Designing an antibody Fv against a DUF2922 protein

The target, a DUF2922 domain-containing protein from Thermoanaerobacteraceae: MAVQLQMNFKNKLGSNFRINVDNALETLTDDQVKTAMETIISKNIFDTSGGELVEAVSASLVSTTEKEFAVK

The starting antibody Fv: VH: EVQLLESGGGLVQPGGSLRLSCAASGFTFDNFEMNWVRQAPGKGLEWVSSINELNGKTYYADSVKGRFTISRDNSKNTLYLQMNSLRAEDTAVYYCAGEHLFDQPPVWGQGTTVTVSS VL: DIQMTQSPSSLSASVGDRVTITCRSSQRISKFLNWYQQKPGKAPKLLIFVSSKLASGVPSRFRGSGSETDFTLTISGLQPEDSATYYCQQNYRVAWTFGGGTKVEIK

Co-folded model of the target and the binder:
């Protein structure tokens, strides 16, 4: 099962910016995610059209399941 | 077991070129920001270059910018450092080091020696 | 440029002693500071990460503390194998910087 971490930030102009991490561990804790988001901000890794990332807004783990139907 | 193994060091004349490799095993290489750090004989540790795992952006110390190129091949679990226009002051042990985004300890290799001398 | 000022540059102590090494950054770096031990001819070995978290396999006599600009590595009950050079390192910014090192010698 593929699990994706979706991290939402606010940039300098106030627009939302999302960063996704594929194959995230389902065992991530709040502290690990918070620290990671702080690291992304502090390292200033992303240049967005609205400037640098300045605020961590929210994060979620998202999993997708498929049910295959027999249509033949 | 998590391992990083550098190779490609050697003796080279000033103005020459070398390509360092760092082979990773025992972890998901794609999820690590990779770094090169060097240590000149009898000196401290100096960061050289980084490549970010999220967006592939590269960064260089001023002392090497324009001469060194960091790259990675995730399909081969390998980090590279192309070193051109080498100078005597580039003589050092070169380490690769990896950082995971989610509060995990960094991983270090054992180093490969580069000597730039006439 | 984040400068890391480490002190003392060297110290000599006896087995069983408590030693303290300090590291000061030129700007606030939250808790994004690591401590390394390096023995001659060997790669650096991680001791402490995120200011105070002990790396796997590191003896509990090693303790890190501090935040923002002032950080401390403490070795309680110094052992002969602790003879090494110790470095602090910030990873708050992409461009890592290291302290100048502290050489610890056993009397």

The site centres on a target helix running from D31 to K43. Beside it lie the hydrophobic strand residues L5, I19 and V21, the loop residue L28, and a loop from N44 to D47. Antibody residues are marked heavy or light and numbered sequentially along each chain; unmarked residues belong to the target.

At the start, heavy L54, L101 and F102 cover the hydrophobic surface, while heavy E33 and E99 form salt bridges with K43. The light chain follows the helix. All structures and binding outcomes here are computed predictions, not measurements. Each mutant is made from the baseline, the best design so far, and compared with it.

The mutant heavy L54I/F102Y with light F32E is predicted to underperform the baseline. In the baseline, heavy L54 touches I40 and F46, heavy F102 sits among L5, V21, L28 and A36, and light F32 rests against T35 and T39. The mutant cannot be placed reliably, so its contacts are unknown. Making two aromatic contacts more polar may be the cost.

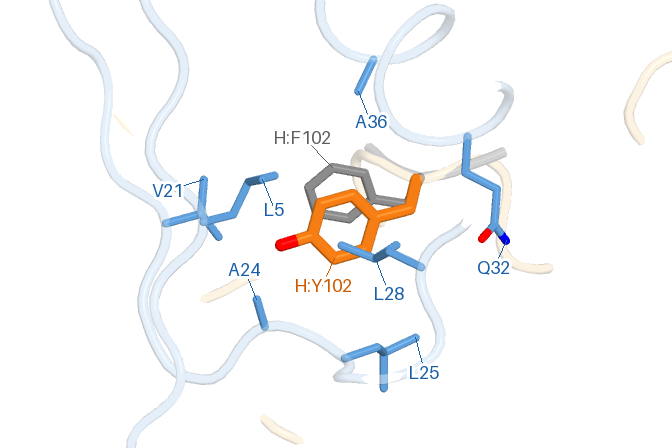
Heavy F102Y near L5, V21, L28 and A36, with the old side chain gray, the new one orange and target residues blue. Dashes in these pictures mark polar contacts in a single prediction; the description keeps to bonds found in a majority of the models.

If heavy N52P/L101E is introduced, binding is expected to be far poorer. Heavy N52 normally meets I45, and heavy L101 lies against A36 and I40. No dependable binding geometry emerges. Burying a carboxylate against hydrocarbon is generally costly, although the proline could also disturb CDR-H2.

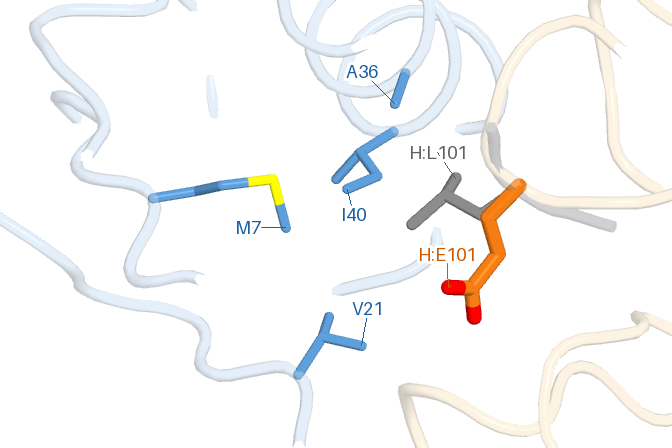
Heavy L101E with M7, V21, A36 and I40.

Consider heavy L54I/L101P/F102Q. This binder is predicted to bind far more weakly than the baseline, and its position on the target is uncertain. All three main hydrophobic contacts change at once. Proline restricts the CDR-H3 backbone and glutamine replaces a ring with a polar amide, either of which could spoil the fit.

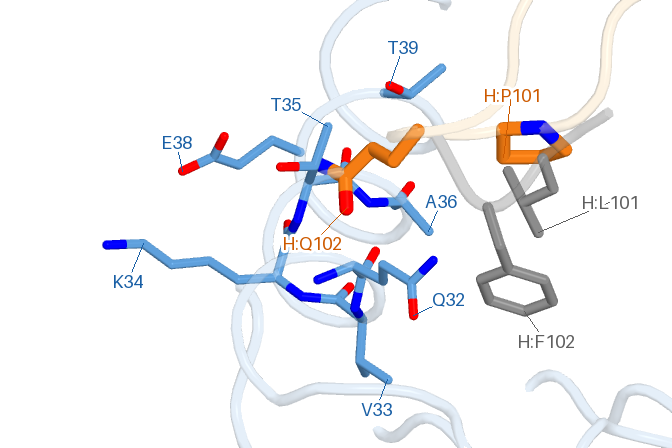
Heavy L101P/F102Q, laid onto the baseline's pose, beside the target helix from Q32 to T39.

Under heavy P105E with light K31R, the modelled interface becomes stronger. Light K31 has no lasting contact, whereas the arginine hydrogen-bonds to T35 and forms a salt bridge with E38, plausibly because its broad guanidinium group can serve two partners. Heavy 105 stays off the target, but nearby heavy Q104 now meets T35, and heavy D103 loses its close approach to the like-charged D31. Either mutation may contribute, and both enter the baseline.

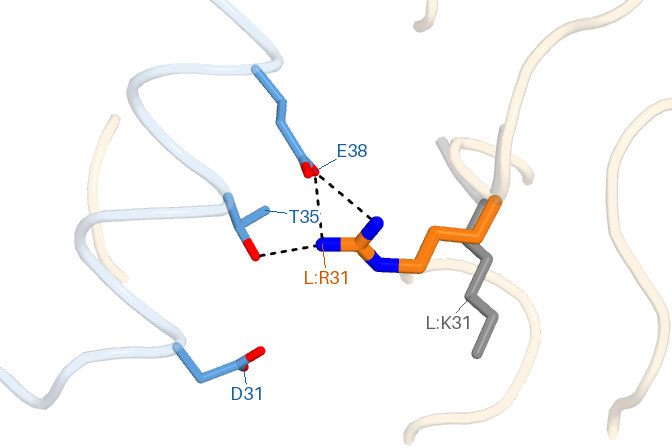
Light K31R with D31, T35 and E38.

Heavy L101F with light K53H/V94W is predicted to fall far below the baseline. The original residues supply contacts with A36 and I40, a salt bridge to D31 and a contact with K43, respectively. The mutant has no trustworthy placement. Two larger rings may crowd the interface, and the mostly neutral histidine is a poor substitute for lysine in an ion pair.

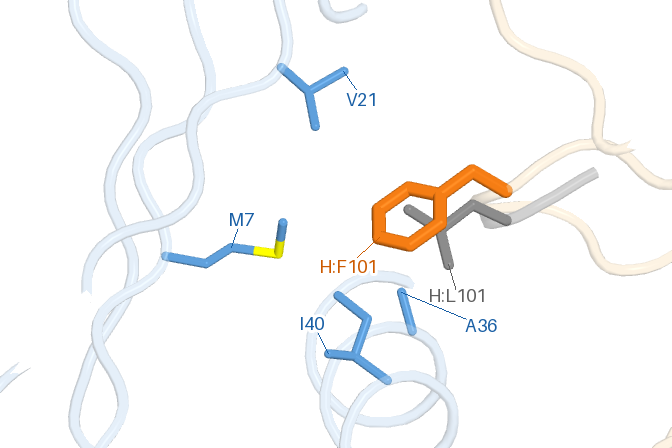
Heavy L101F with M7, V21, A36 and I40.

If heavy K57I/F102Y and light N91F are introduced, predicted binding is poorer. Isoleucine cannot make the hydrogen bond that heavy K57 gives the I45 backbone in this baseline, and heavy N52 also loses I45. Heavy Y102 reaches L25 and hydrogen-bonds to its backbone, but gives up V21 and A36. Light F91 and F32 both gain T39. The new contacts apparently do not repay the lost ones.

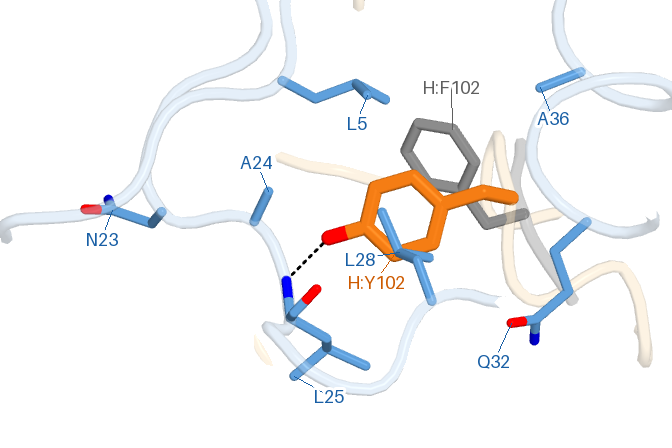
Heavy F102Y with L5, L25, L28, Q32 and A36.

Take heavy L54Y/L101I. This binder is expected to bind more weakly than the baseline. Heavy I101 keeps A36 and I40 and adds T39, while heavy F102 gains M7. Heavy Y54 keeps F46 but trades I40 for I45, and its neighbours heavy N52 and N55 lose contact with I45 and F46, respectively. The losses cluster in CDR-H2, suggesting that the tyrosine displaces its neighbours.

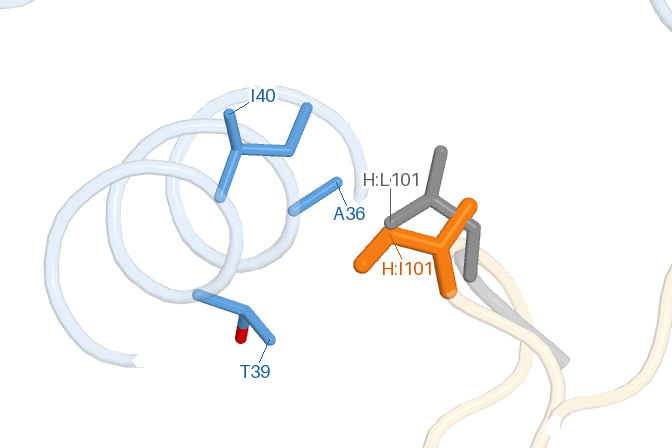
Heavy L101I with A36, T39 and I40.

Under heavy L54Y/Y59S with light Y92D, the computed interface becomes far weaker. The tyrosine at heavy 54 brings the same CDR-H2 losses, and heavy N55 now also loses its hydrogen bond to the I45 backbone. Heavy S59 gives up a marginal contact with I45. Light D92 keeps the backbone hydrogen bond to S42 but lacks the ring that lay against it. Gains at T39 and M7 evidently do not compensate.

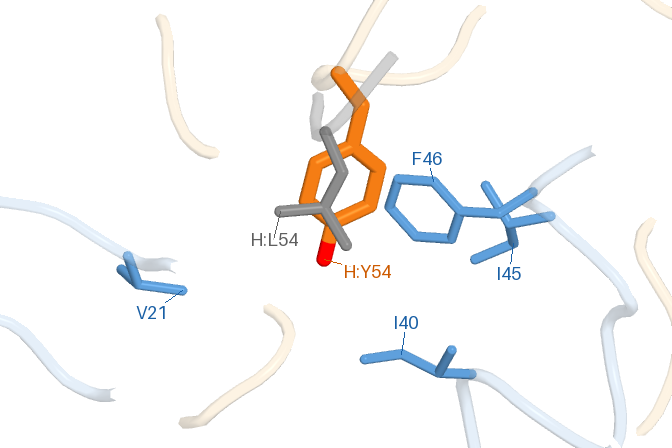
Heavy L54Y with V21, I40, I45 and F46.

The combination of heavy L101F and light Y92D/V94P is predicted to underperform the baseline by a wide margin. It alters the residues facing A36, I40, S42 and K43, and no reliable complex results. Both mutants carrying heavy F101 behave this way, hinting at limited room there, though both also change CDR-L3.

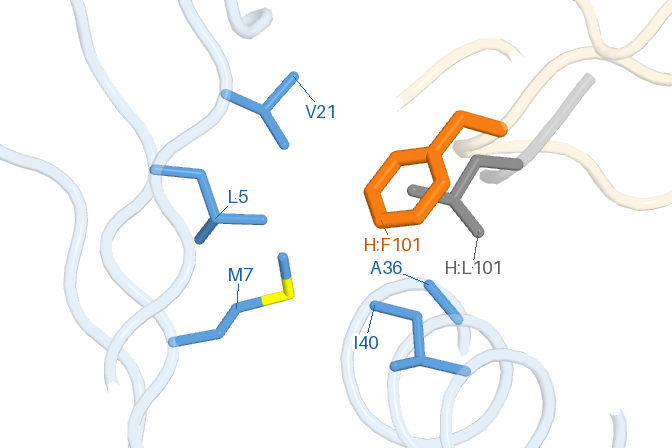
Heavy L101F with L5, M7, V21, A36 and I40.

If heavy N52A/E53P and light S51A are introduced, binding is expected to be better. Heavy A52 only grazes I45, but heavy P53 takes up that contact, which the glutamate did not make. Proline offers a nonpolar ring and may steady the loop. Light A51 remains off the target. Elsewhere, light N91 gains a backbone hydrogen bond with K43, and heavy L54 loses I40. All three mutations join the baseline, their separate shares unknown.

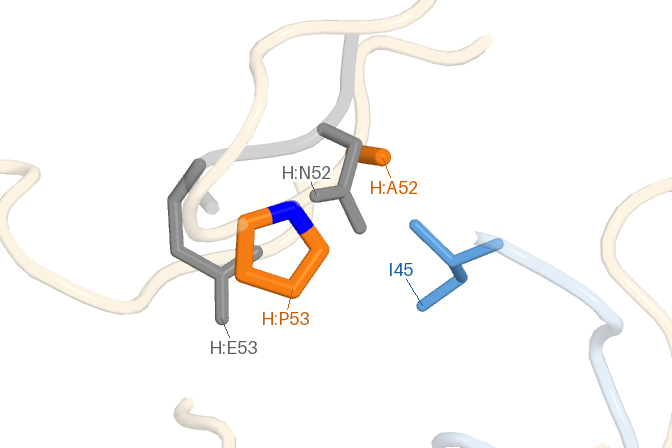
Heavy N52A/E53P with I45.

Now take heavy N55L/E99G. This binder is predicted to bind more weakly than the baseline. Heavy L55 still touches F46 but has no side-chain amide to bond with the I45 backbone. Glycine removes the salt bridge from heavy 99 to K43. Light N91 changes how it hydrogen-bonds to K43, and heavy F102 loses a backbone hydrogen bond to Q32. The loss of polar pairings is the likely cost.

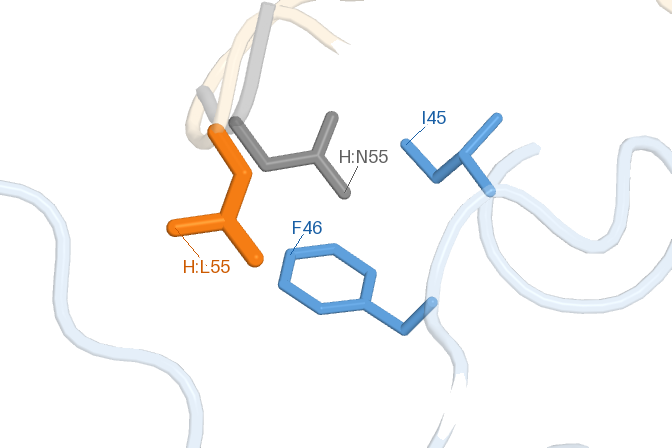
Heavy N55L with I45 and F46.

Under heavy E33W/L54I with light R31S, the predicted interface becomes weaker. Heavy W33 lies against K43 and I45 but forfeits the salt bridge, and heavy P53 loses I45. Light S31 reaches neither T35 nor E38, and the bridge from light K53 to D31 also goes. Heavy I54 adds I19 and V21 to its F46 contact, but that seems insufficient to offset three lost ion pairs.

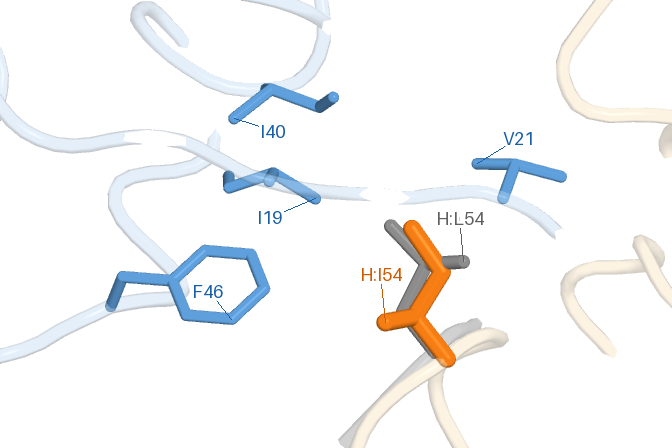
Heavy L54I with I19, V21, I40 and F46.

Heavy K57T/L101I with light V94Y is predicted to roughly match the baseline. Heavy T57 lacks the lysine's salt bridge to D47, and heavy E99 loses its bridge to K43. Heavy I101 keeps A36 and exchanges I40 for T39, while light Y94 keeps K43. Heavy A52 gains I45 and heavy L54 regains I40, perhaps balancing the losses. Neither bridge appears indispensable, and the baseline is kept.

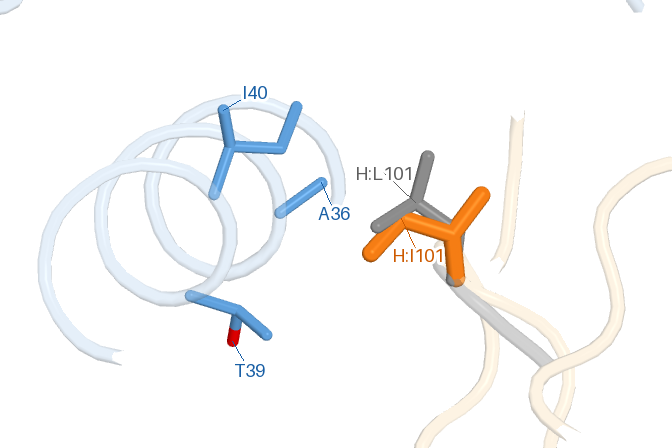
Heavy L101I with A36, T39 and I40.

If heavy L54A and light R31Q are introduced, modelled binding is far poorer. The mutant finds no convincing position on the target. Alanine is probably too short to cover F46 as leucine does, and neutral glutamine cannot form the salt bridge to E38, so two separate parts of the interface may loosen together.

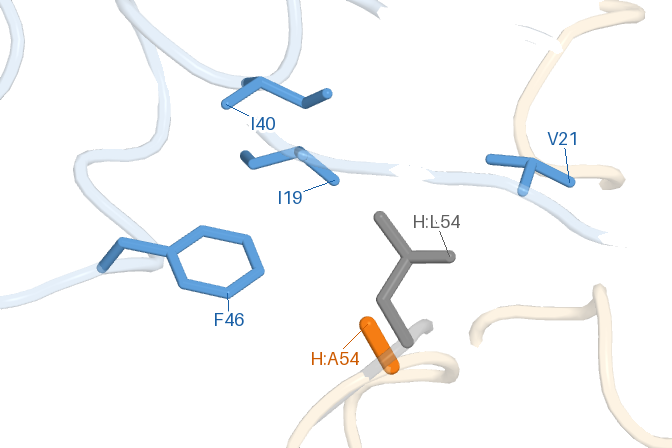
Heavy L54A, laid onto the baseline's pose, with I19, V21, I40 and F46.

Consider heavy N55W with light R31Y/K53E. This binder is expected to bind far more weakly than the baseline. Heavy W55 touches F17 and F46 but gives up the hydrogen bond to I45. Light Y31 merely brushes T35, light E53 no longer pairs with D31, and light F32 loses T35. The light chain thus loses both its salt bridges to the acidic end of the helix, probably a large part of the decline.

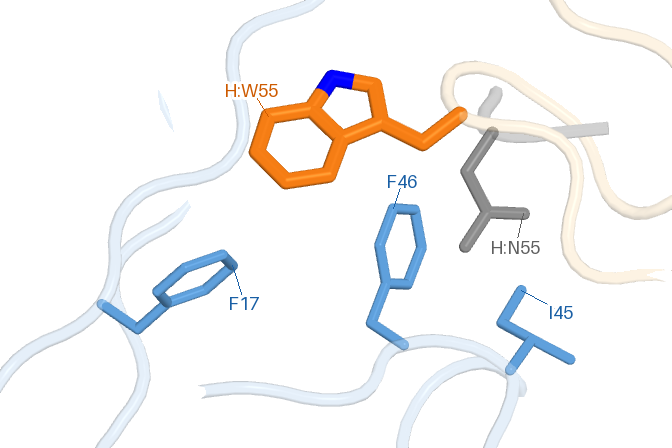
Heavy N55W with F17, I45 and F46.

Under heavy E33W/F102M with light R31H, the computed interface becomes far weaker. Heavy W33 again meets K43 and I45 as heavy P53 loses I45. Heavy E99 also lets go of K43, leaving it with neither salt bridge, although light R93 adds a backbone hydrogen bond. Heavy M102 gains M7 but loses V21 and the backbone bond to Q32. Light H31 only skims T35 and E38. Again, nonpolar contact seems not to replace several ion pairs.

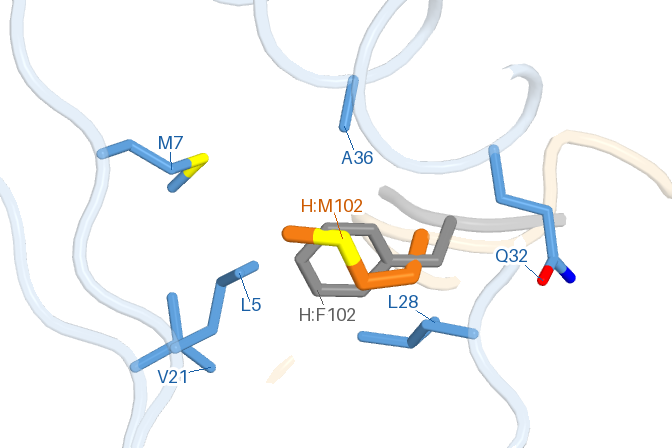
Heavy F102M with L5, M7, V21, L28, Q32 and A36.

Heavy F29L/D103T/P106I is predicted to outperform the baseline. None of the three positions holds a persistent target contact beforehand, and afterwards only heavy T103 comes lightly against Q32. Heavy L54 gains V21, and heavy F102 swaps its backbone hydrogen bond to Q32 for close contact with that residue. These small shifts do not clearly explain the gain; loop shape or the removal of an acid near D31 may matter. All three mutations are kept.

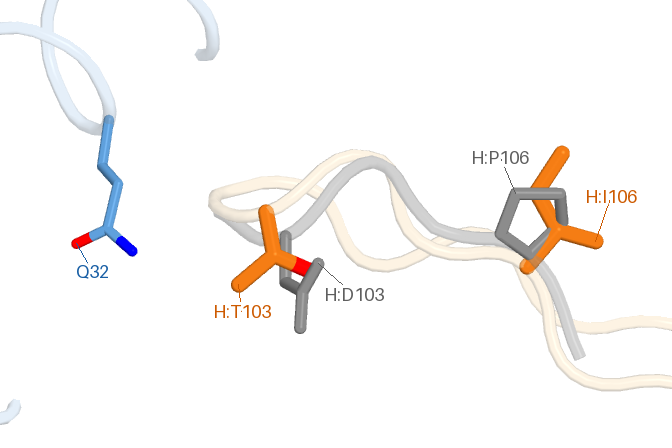
Heavy D103T/P106I with Q32.

That mutant is the best design overall, with a confidently modelled interface and predicted binding far better than at the start. It carries heavy F29L/N52A/E53P/D103T/P105E/P106I and light K31R/S51A.

The final sequence: VH: EVQLLESGGGLVQPGGSLRLSCAASGFTLDNFEMNWVRQAPGKGLEWVSSIAPLNGKTYYADSVKGRFTISRDNSKNTLYLQMNSLRAEDTAVYYCAGEHLFTQEIVWGQGTTVTVSS VL: DIQMTQSPSSLSASVGDRVTITCRSSQRISRFLNWYQQKPGKAPKLLIFVASKLASGVPSRFRGSGSETDFTLTISGLQPEDSATYYCQQNYRVAWTFGGGTKVEIK

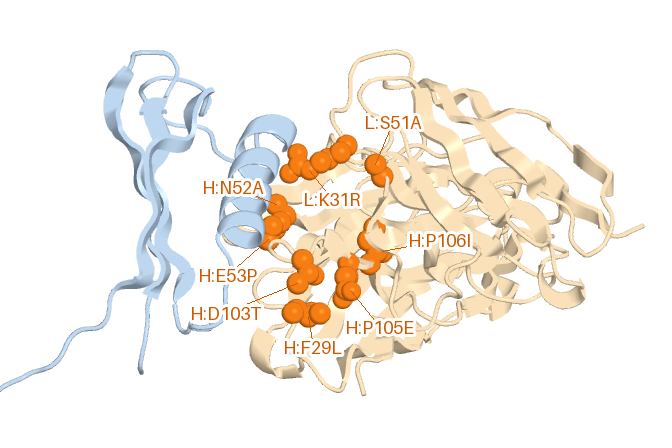
The whole final complex, with the target pale blue, the binder pale orange and side chains that differ from the start as orange spheres.

What does this target want? The predictions favor a hydrophobic centre with well-fitted side chains: phenylalanine at heavy 102 among L5, V21, L28 and A36, leucine at heavy 101 against the helix, and leucine at heavy 54 against V21 and F46. Isoleucine at heavy 101 appears tolerable. At the neighbouring target loop, they favor proline at heavy 53 against I45 and asparagine at heavy 55 to bond with its backbone.

Around this centre, they favor complementary charge: arginine at light 31 for E38 and T35, lysine at light 53 for D31, and glutamate at heavy 33 for K43. The bridges from heavy K57 and E99 seem more negotiable. Rings at light 32 and 92 lie against T35 and S42.

The predictions disfavor charged, polar or aromatic replacements at heavy 101, proline there, replacing heavy L54 or F102, and trading several ion pairs for bulk. Because every mutant combines mutations, these preferences remain inferences. The predicted gains all come from keeping the hydrophobic centre and adjusting the residues around it.